# Swaps in a minibinder against an NADPH-dependent oxidoreductase

The target is an NADPH-dependent oxidoreductase from Flavobacteriales.

Target sequence: MITIISASNRKGNMTQFFANYCKNQLEERGEKVKLFCLDELPNRIDLDEVYNYEHSIFTVIAQHYIIPCDKLFFVVPEYNGSIPGILKLFMDAIKPEFYAGKKAALLGIAAGRAGNLRGMDHLTDILHYLQVEVMALKLPVSKIYDILGELGVVEDKNTQEAINQQLEKFINY

Starting binder: MTKEERIESLEQQLALGRTIAKEQEEFLEEGDPEDVEEIRKIAGKTAEAFEAAVKRQIEALRQ

In silico complex, binder last:
Amino acid sequence: MITIISASNRKGNMTQFFANYCKNQLEERGEKVKLFCLDELPNRIDLDEVYNYEHSIFTVIAQHYIIPCDKLFFVVPEYNGSIPGILKLFMDAIKPEFYAGKKAALLGIAAGRAGNLRGMDHLTDILHYLQVEVMALKLPVSKIYDILGELGVVEDKNTQEAINQQLEKFINY
Amino acid sequence: MTKEERIESLEQQLALGRTIAKEQEEFLEEGDPEDVEEIRKIAGKTAEAFEAAVKRQIEALRQ
């Protein structure tokens, strides 16, 4: 079972369109898939709750999305040359042991030319600390406003093929 | 954060937890009955503990 993390909490974020594309493509290939979008988190969270593992909403999320999955697929926008701060906070709010032994793949997205290469490397280091194996094929997708259609659909065939190849490798990873 | 904003946040958390419980149940309908029941028991305990704790926090704030 694969869980996709759509790693933006901004309203109207483009990350969700790529995450939904990946969900549909994995399901078409017979995979059981869950999708958690970080914009589902409450608008306001007390910082004391972030590190309260016993009775937090993050533990409820982990029970459904993290603990039962074998594989994590991260769709990660570039914020300030790295991953979004909310993604790091989300990962910190879940017990490290819940990640150990899982496999991950990273799809980096960016408005600019670099496809969030730096953020994907930063996230790789975080995941390695958590004892998660990261598939070597990290896919940078650049200039995302140029490849999304009018309704936020991934219409570019070259981008679709690259993502589909990454997903097919990840299914067998 | 004001008292009212804290209560609103906690209520949003209850709503998310209930949505997750619905999704968990729907996903488990495809599993083996014995495995499903064990998972349901564990997930149910976590959700009950969370909901009870959040309700206590809301009650304390309204006093």

All structures and binding effects here are computed predictions, not experimental measurements.

## 1. L16→G

In the L16→G variant, the binder's predicted hold on the target is far weaker. L16, on binder helix 1, rests against target E40 and I57; with glycine, no reliable pose emerges. Glycine removes the nonpolar side chain and may also loosen the helix. The starting binder remains the template, the best design so far, on which each variant is built.

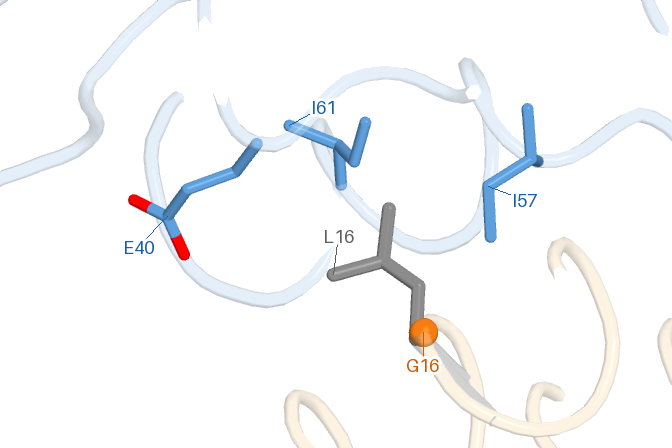
L16→G laid onto the earlier pose, with the old side chain gray, the new residue orange, and target E40, I57 and I61 blue. Throughout, dashed lines are the polar contacts of just the one model drawn; the text goes by what most predictions agree on, which may be fewer bonds.

## 2. L16→K

Here L16→K is examined, and predicted binding is greatly diminished. The binder cannot be placed with confidence. Lysine could in principle pair with target E40, but burying its charge beside target I57 probably costs more than that offers. L16 stays.

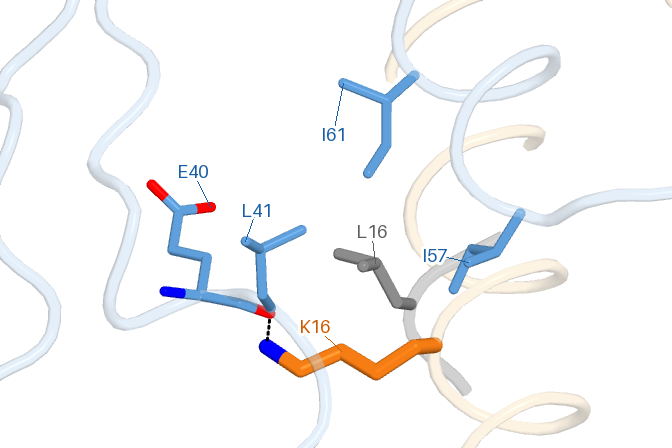
L16→K with target E40, L41, I57 and I61.

## 3. A49→S

Predicted affinity after A49→S stands about level with the template's. A49, on binder helix 2, only grazes target H55. Serine makes no lasting contact, and the binder sits differently. Alanine seems to offer little to lose, and the swap is not kept.

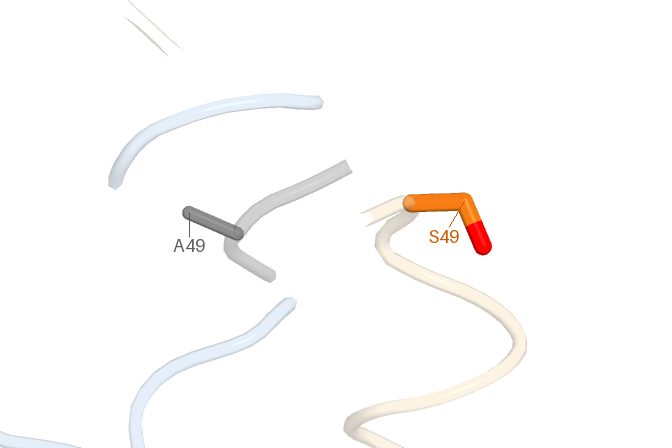
A49→S with the old binder laid onto the new pose and no target residue near enough to draw.

## 4. A49→L

For A49→L, predicted binding is much higher. Leucine packs against target H55, which alanine hardly reaches. Binder A53 gives up its own contact with that histidine, while binder T46 gains target T59. The longer nonpolar side chain plausibly covers the histidine ring better. This variant becomes the template.

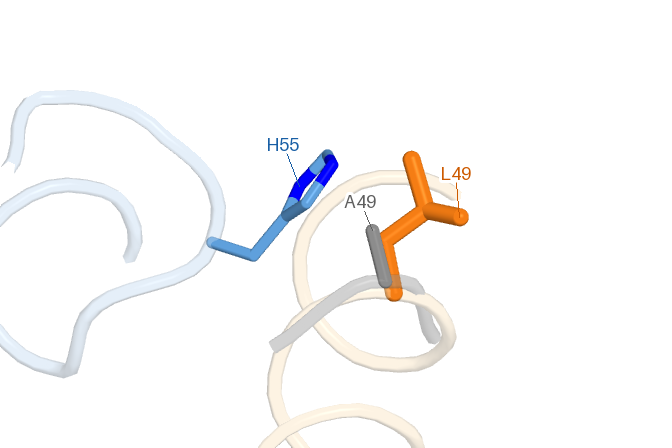
A49→L with target H55.

## 5. Q13→L

For the Q13→L variant, binding is expected to deteriorate sharply. On helix 1, leucine keeps glutamine's packing against target P42 and I57 but cannot hydrogen-bond to target E49. Binder L16 gains target L41, but binder M1 leaves target D46 and binder Q12 loses its bond to the target N43 backbone. A bulky nonpolar group near a carboxylate may unsettle this stretch. Q13 stays.

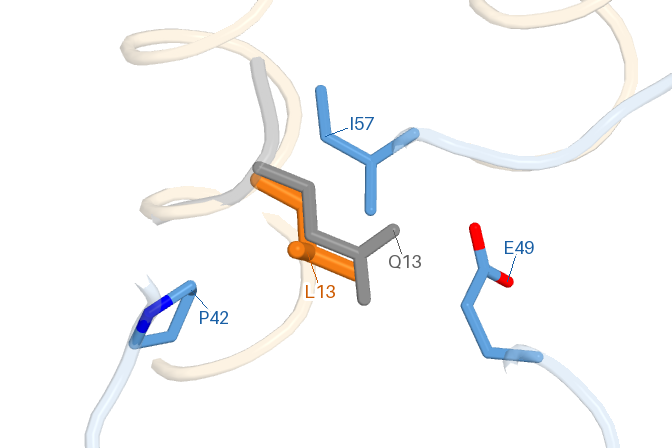
Q13→L with target P42, E49 and I57.

## 6. L16→N

In the L16→N variant, the modelled hold on the target is far weaker, and no dependable pose is found. Asparagine is close to leucine in size, which suggests that packing against target E40 and I57 needs nonpolar character as well as volume. The template is unchanged.

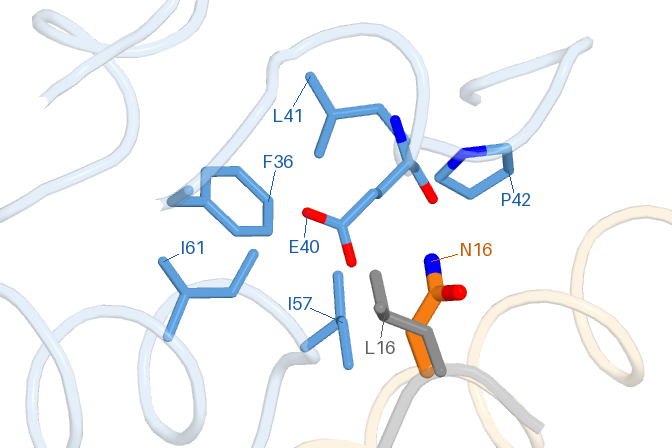
L16→N laid onto the earlier pose, with target F36, E40, L41, P42, I57 and I61.

## 7. E30→Q

Here E30→Q is examined, and predicted binding is diminished. E30, on binder helix 1, brushes target K32; glutamine has no steady partner, although binder A53 regains target H55. Even a glancing glutamate may supply useful attraction to the lysine. E30 stays.

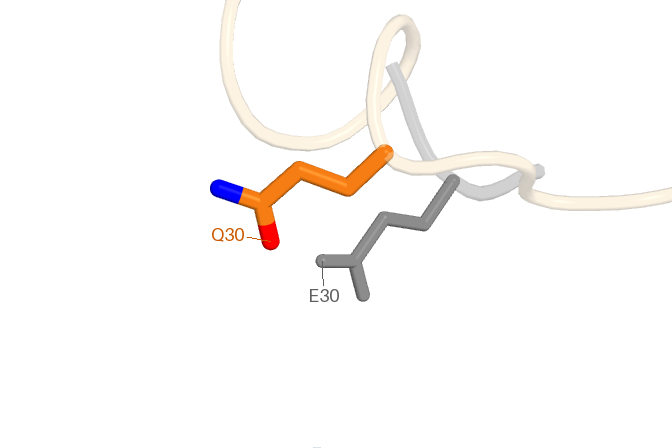
E30→Q, with no target residue close enough to draw.

## 8. E5→S and F50→M

Computed affinity after E5→S and F50→M stands about level with the template's. On helix 1, serine trades a salt bridge to target R44 for a hydrogen bond. On helix 2, methionine meets target H55, S56, I57 and V60, just as phenylalanine does. Binder Q13 loses target P42. Both replacements appear to preserve much of the original role, but the pair is not kept.

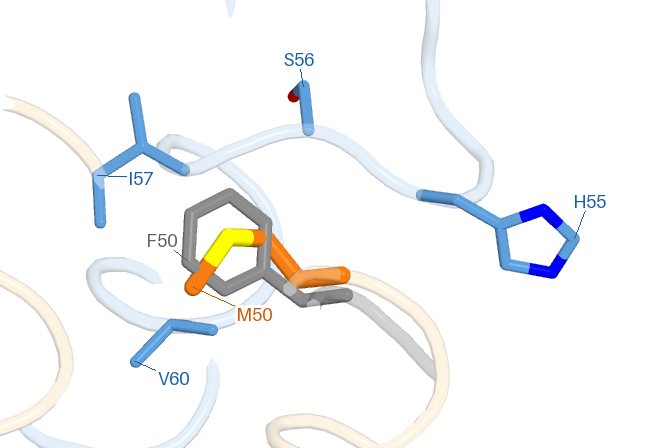
F50→M with target H55, S56, I57 and V60.

## 9. F50→Y

For F50→Y, predicted binding is far lower, with no trustworthy pose. Tyrosine adds only a hydroxyl to the ring lying against target H55, S56, I57 and V60. That group may lack room or a hydrogen-bonding partner. F50 stays.

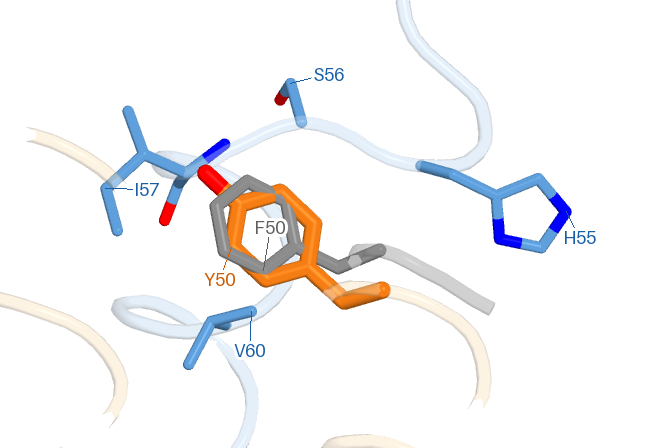
F50→Y with target H55, S56, I57 and V60.

## 10. F50→L

For the F50→L variant, binding is predicted to deteriorate greatly. Leucine retains target S56, I57 and V60 but misses H55. Binder Q13 loses target P42, while binder T46 gains a hydrogen bond to target Q63. The site seems to need the reach of phenylalanine or methionine, and the template stands.

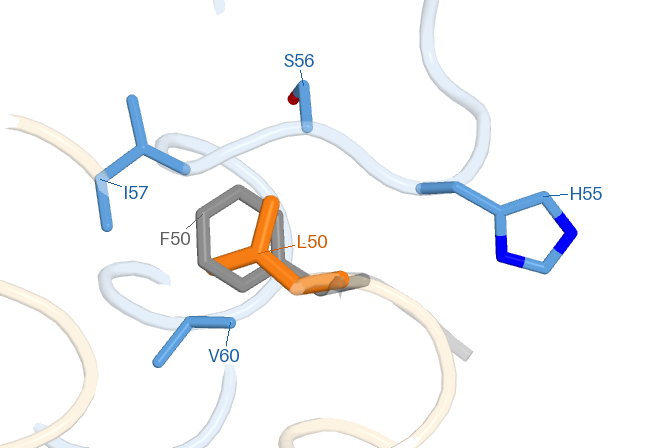
F50→L with target H55, S56, I57 and V60.

## 11. Q13→D and L16→W

With Q13→D and L16→W, the binder's predicted hold is far weaker, and its placement becomes uncertain. Aspartate may repel target E49, glutamine's former partner, and tryptophan may crowd leucine's site by target E40 and I57. Their effects cannot be separated, and neither is kept.

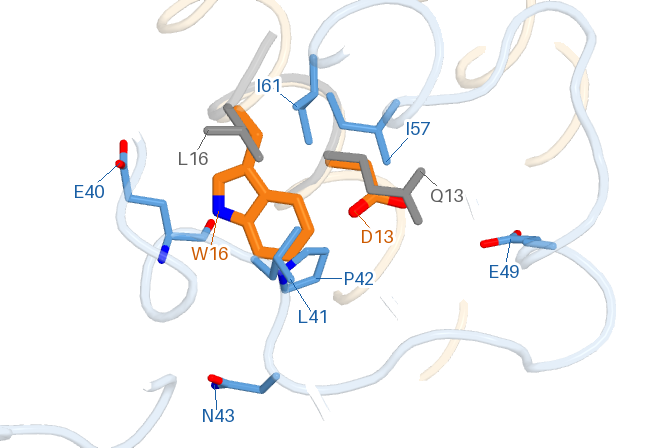
Q13→D and L16→W laid onto the earlier pose, with target residues including E40, P42, E49 and I57.

## 12. F50→L and A53→K

Here F50→L and A53→K are examined together, and modelled binding is greatly diminished. On helix 2, lysine replaces a faint contact with target H55 by a hydrogen bond to its backbone and a salt bridge to target E49. Binder L16 also gains target I61. However, binder L50 again misses target H55, binder Q13 loses target E49, and binder M1 loses target D46. The new bonds evidently do not rescue F50→L, and both swaps are dropped.

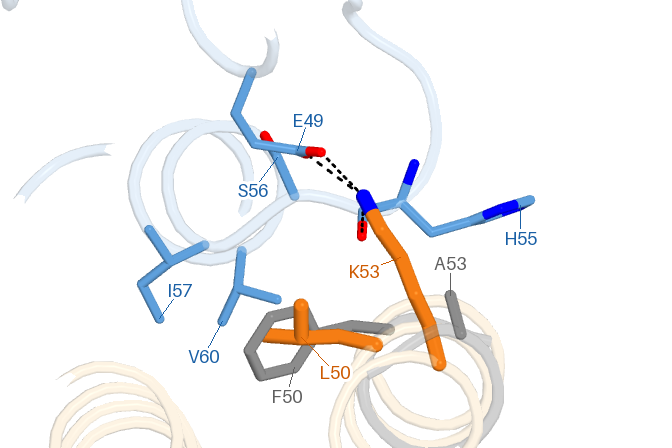
F50→L and A53→K with target E49, H55, S56, I57 and V60.

## 13. T19→K

Predicted affinity after T19→K stands above the template's. Threonine, on helix 1, has no stable target contact, whereas lysine forms a salt bridge with target E40. Binder L16 and F27 also gain target F36 and V33, respectively. The benefit probably comes from pairing with the acid while leaving leucine's packing intact. This variant becomes the template.

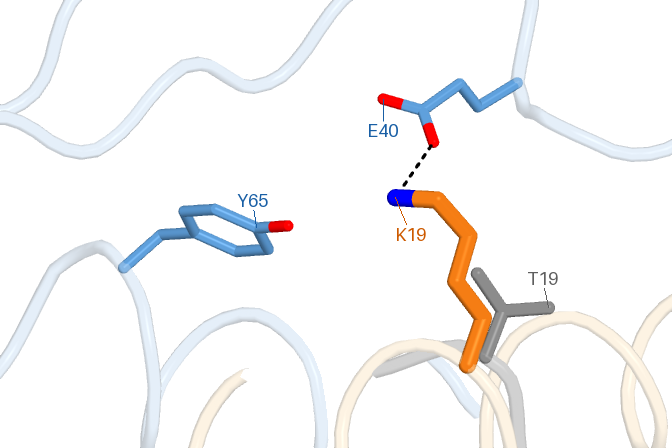
T19→K with target E40 and Y65.

## 14. S9→L

For S9→L, computed binding is much lower. Serine, on helix 1, hydrogen-bonds to the backbone of target R44; leucine merely leans on that residue. Binder E8 loses its salt bridge to the same arginine, and binder M1 leaves target R44 and D46, though binder T46 gains target Q63. The lost bond and added bulk may pry this end away. S9 stays.

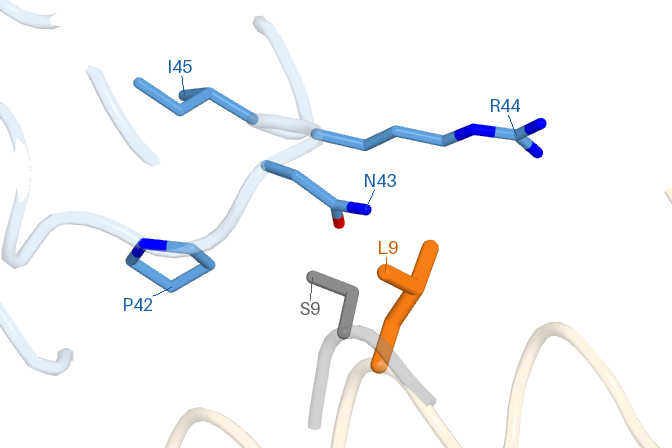
S9→L with target P42, N43, R44 and I45.

## 15. K19→E and F27→T

For the variant with K19→E and F27→T, binding is expected to deteriorate steeply. Glutamate loses the salt bridge to target E40 and may repel it. Further along helix 1, threonine gives up packing against target V33 and K34 and only skims H64. Binder L16 loses target F36, and helix 2 contacts shift. Either swap could be responsible, and neither is kept.

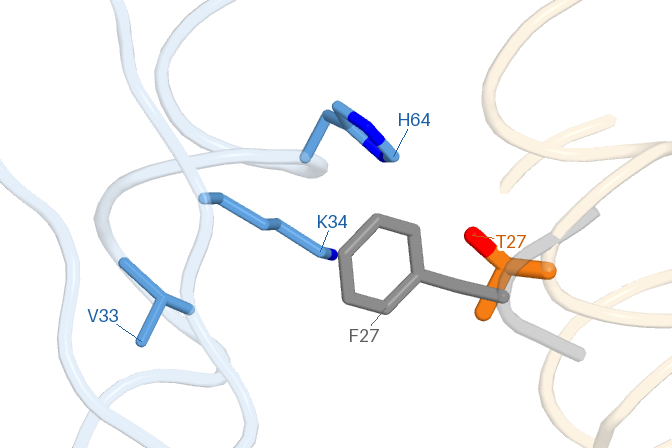
F27→T with target V33, K34 and H64.

## 16. I42→E and A47→F

With I42→E and A47→F, the binder's predicted hold is stronger. Before and after, these helix 2 positions only graze target Q63 and V60, respectively. Binder F27 exchanges target V33 for target M1. The contacts do not explain the gain, and neither swap can be credited alone. Both enter the template.

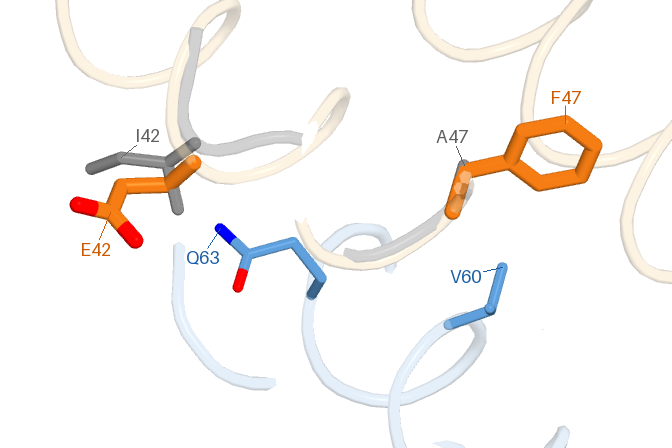
I42→E and A47→F with target V60 and Q63.

## 17. Q13→S

Modelled affinity after Q13→S stands about level with the template's. Serine loses the hydrogen bond to target E49 and only lightly meets target P42 and I57. That bond therefore seems dispensable in this template, and leucine's earlier penalty may reflect its shape or nonpolar character. Q13 stays.

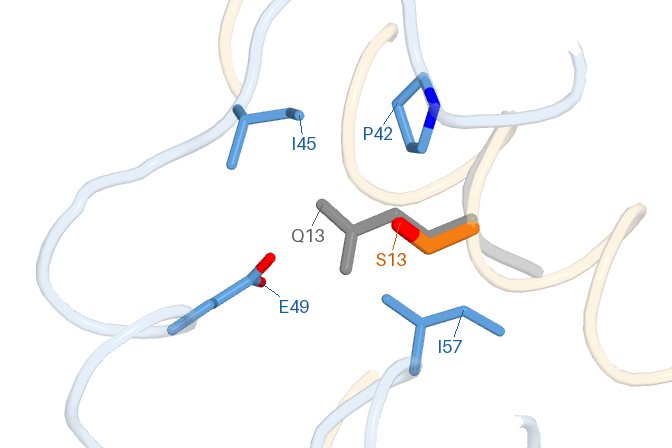
Q13→S with target P42, I45, E49 and I57.

## 18. F27→W

For F27→W, predicted binding is about steady. Tryptophan keeps phenylalanine's contacts with target M1, K32 and K34 and adds V33 and H64. The site apparently accepts a larger ring without rewarding it, so F27 stays.

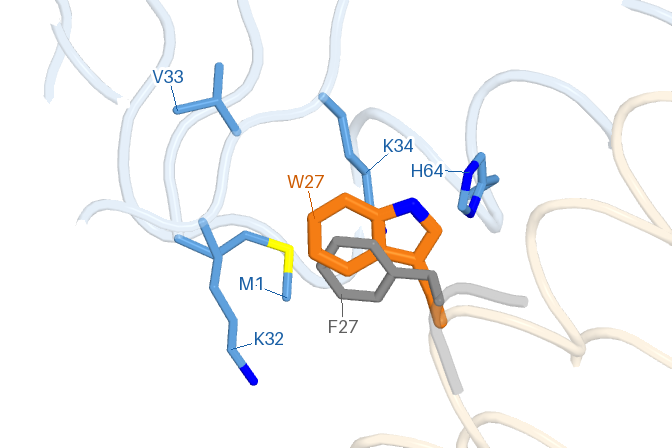
F27→W with target M1, K32, V33, K34 and H64.

## The resulting design and what the predictions favor

The best design is variant 16, carrying T19→K, I42→E, A47→F and A49→L. It has a confidently modelled interface and is predicted to bind far better than the starting binder.

Final binder: MTKEERIESLEQQLALGRKIAKEQEEFLEEGDPEDVEEIRKEAGKTFELFEAAVKRQIEALRQ

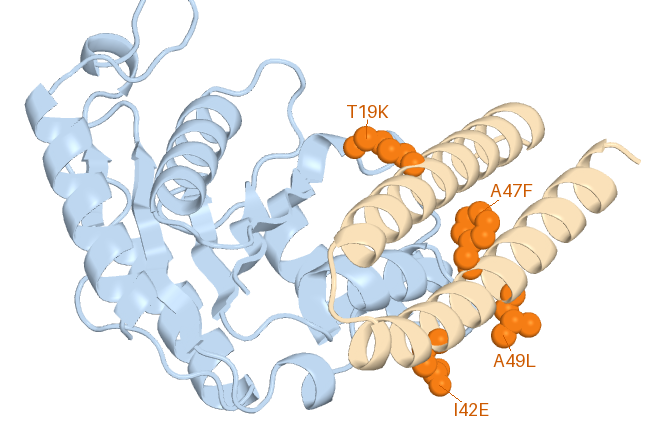
The final complex, with the target pale blue, the binder pale orange, and side chains that differ from the start as orange spheres.

The predictions favor a closely fitted nonpolar center: binder L16 against target E40 and I57, binder F50 across target H55, S56, I57 and V60, and binder L49 on target H55. Methionine appears tolerated at position 50, though it is tested only alongside E5→S. Binder I20, never swapped, extends this surface over target V60, I61, H64 and Y65, and either phenylalanine or tryptophan serves at binder position 27.

Around that center, they favor polar and complementary charged residues: binder S9 at the target R44 backbone, glutamine or serine at binder position 13, binder K19 opposite target E40, and binder E30 near target K32. Binder E42 and F47 are favored as a pair, for unclear reasons.

On the binder, they disfavor glycine or polar side chains at 16, tyrosine or leucine at 50, leucine at 9 or 13, and glutamine in place of the acid at 30. Added contacts appear to help only when the central packing survives.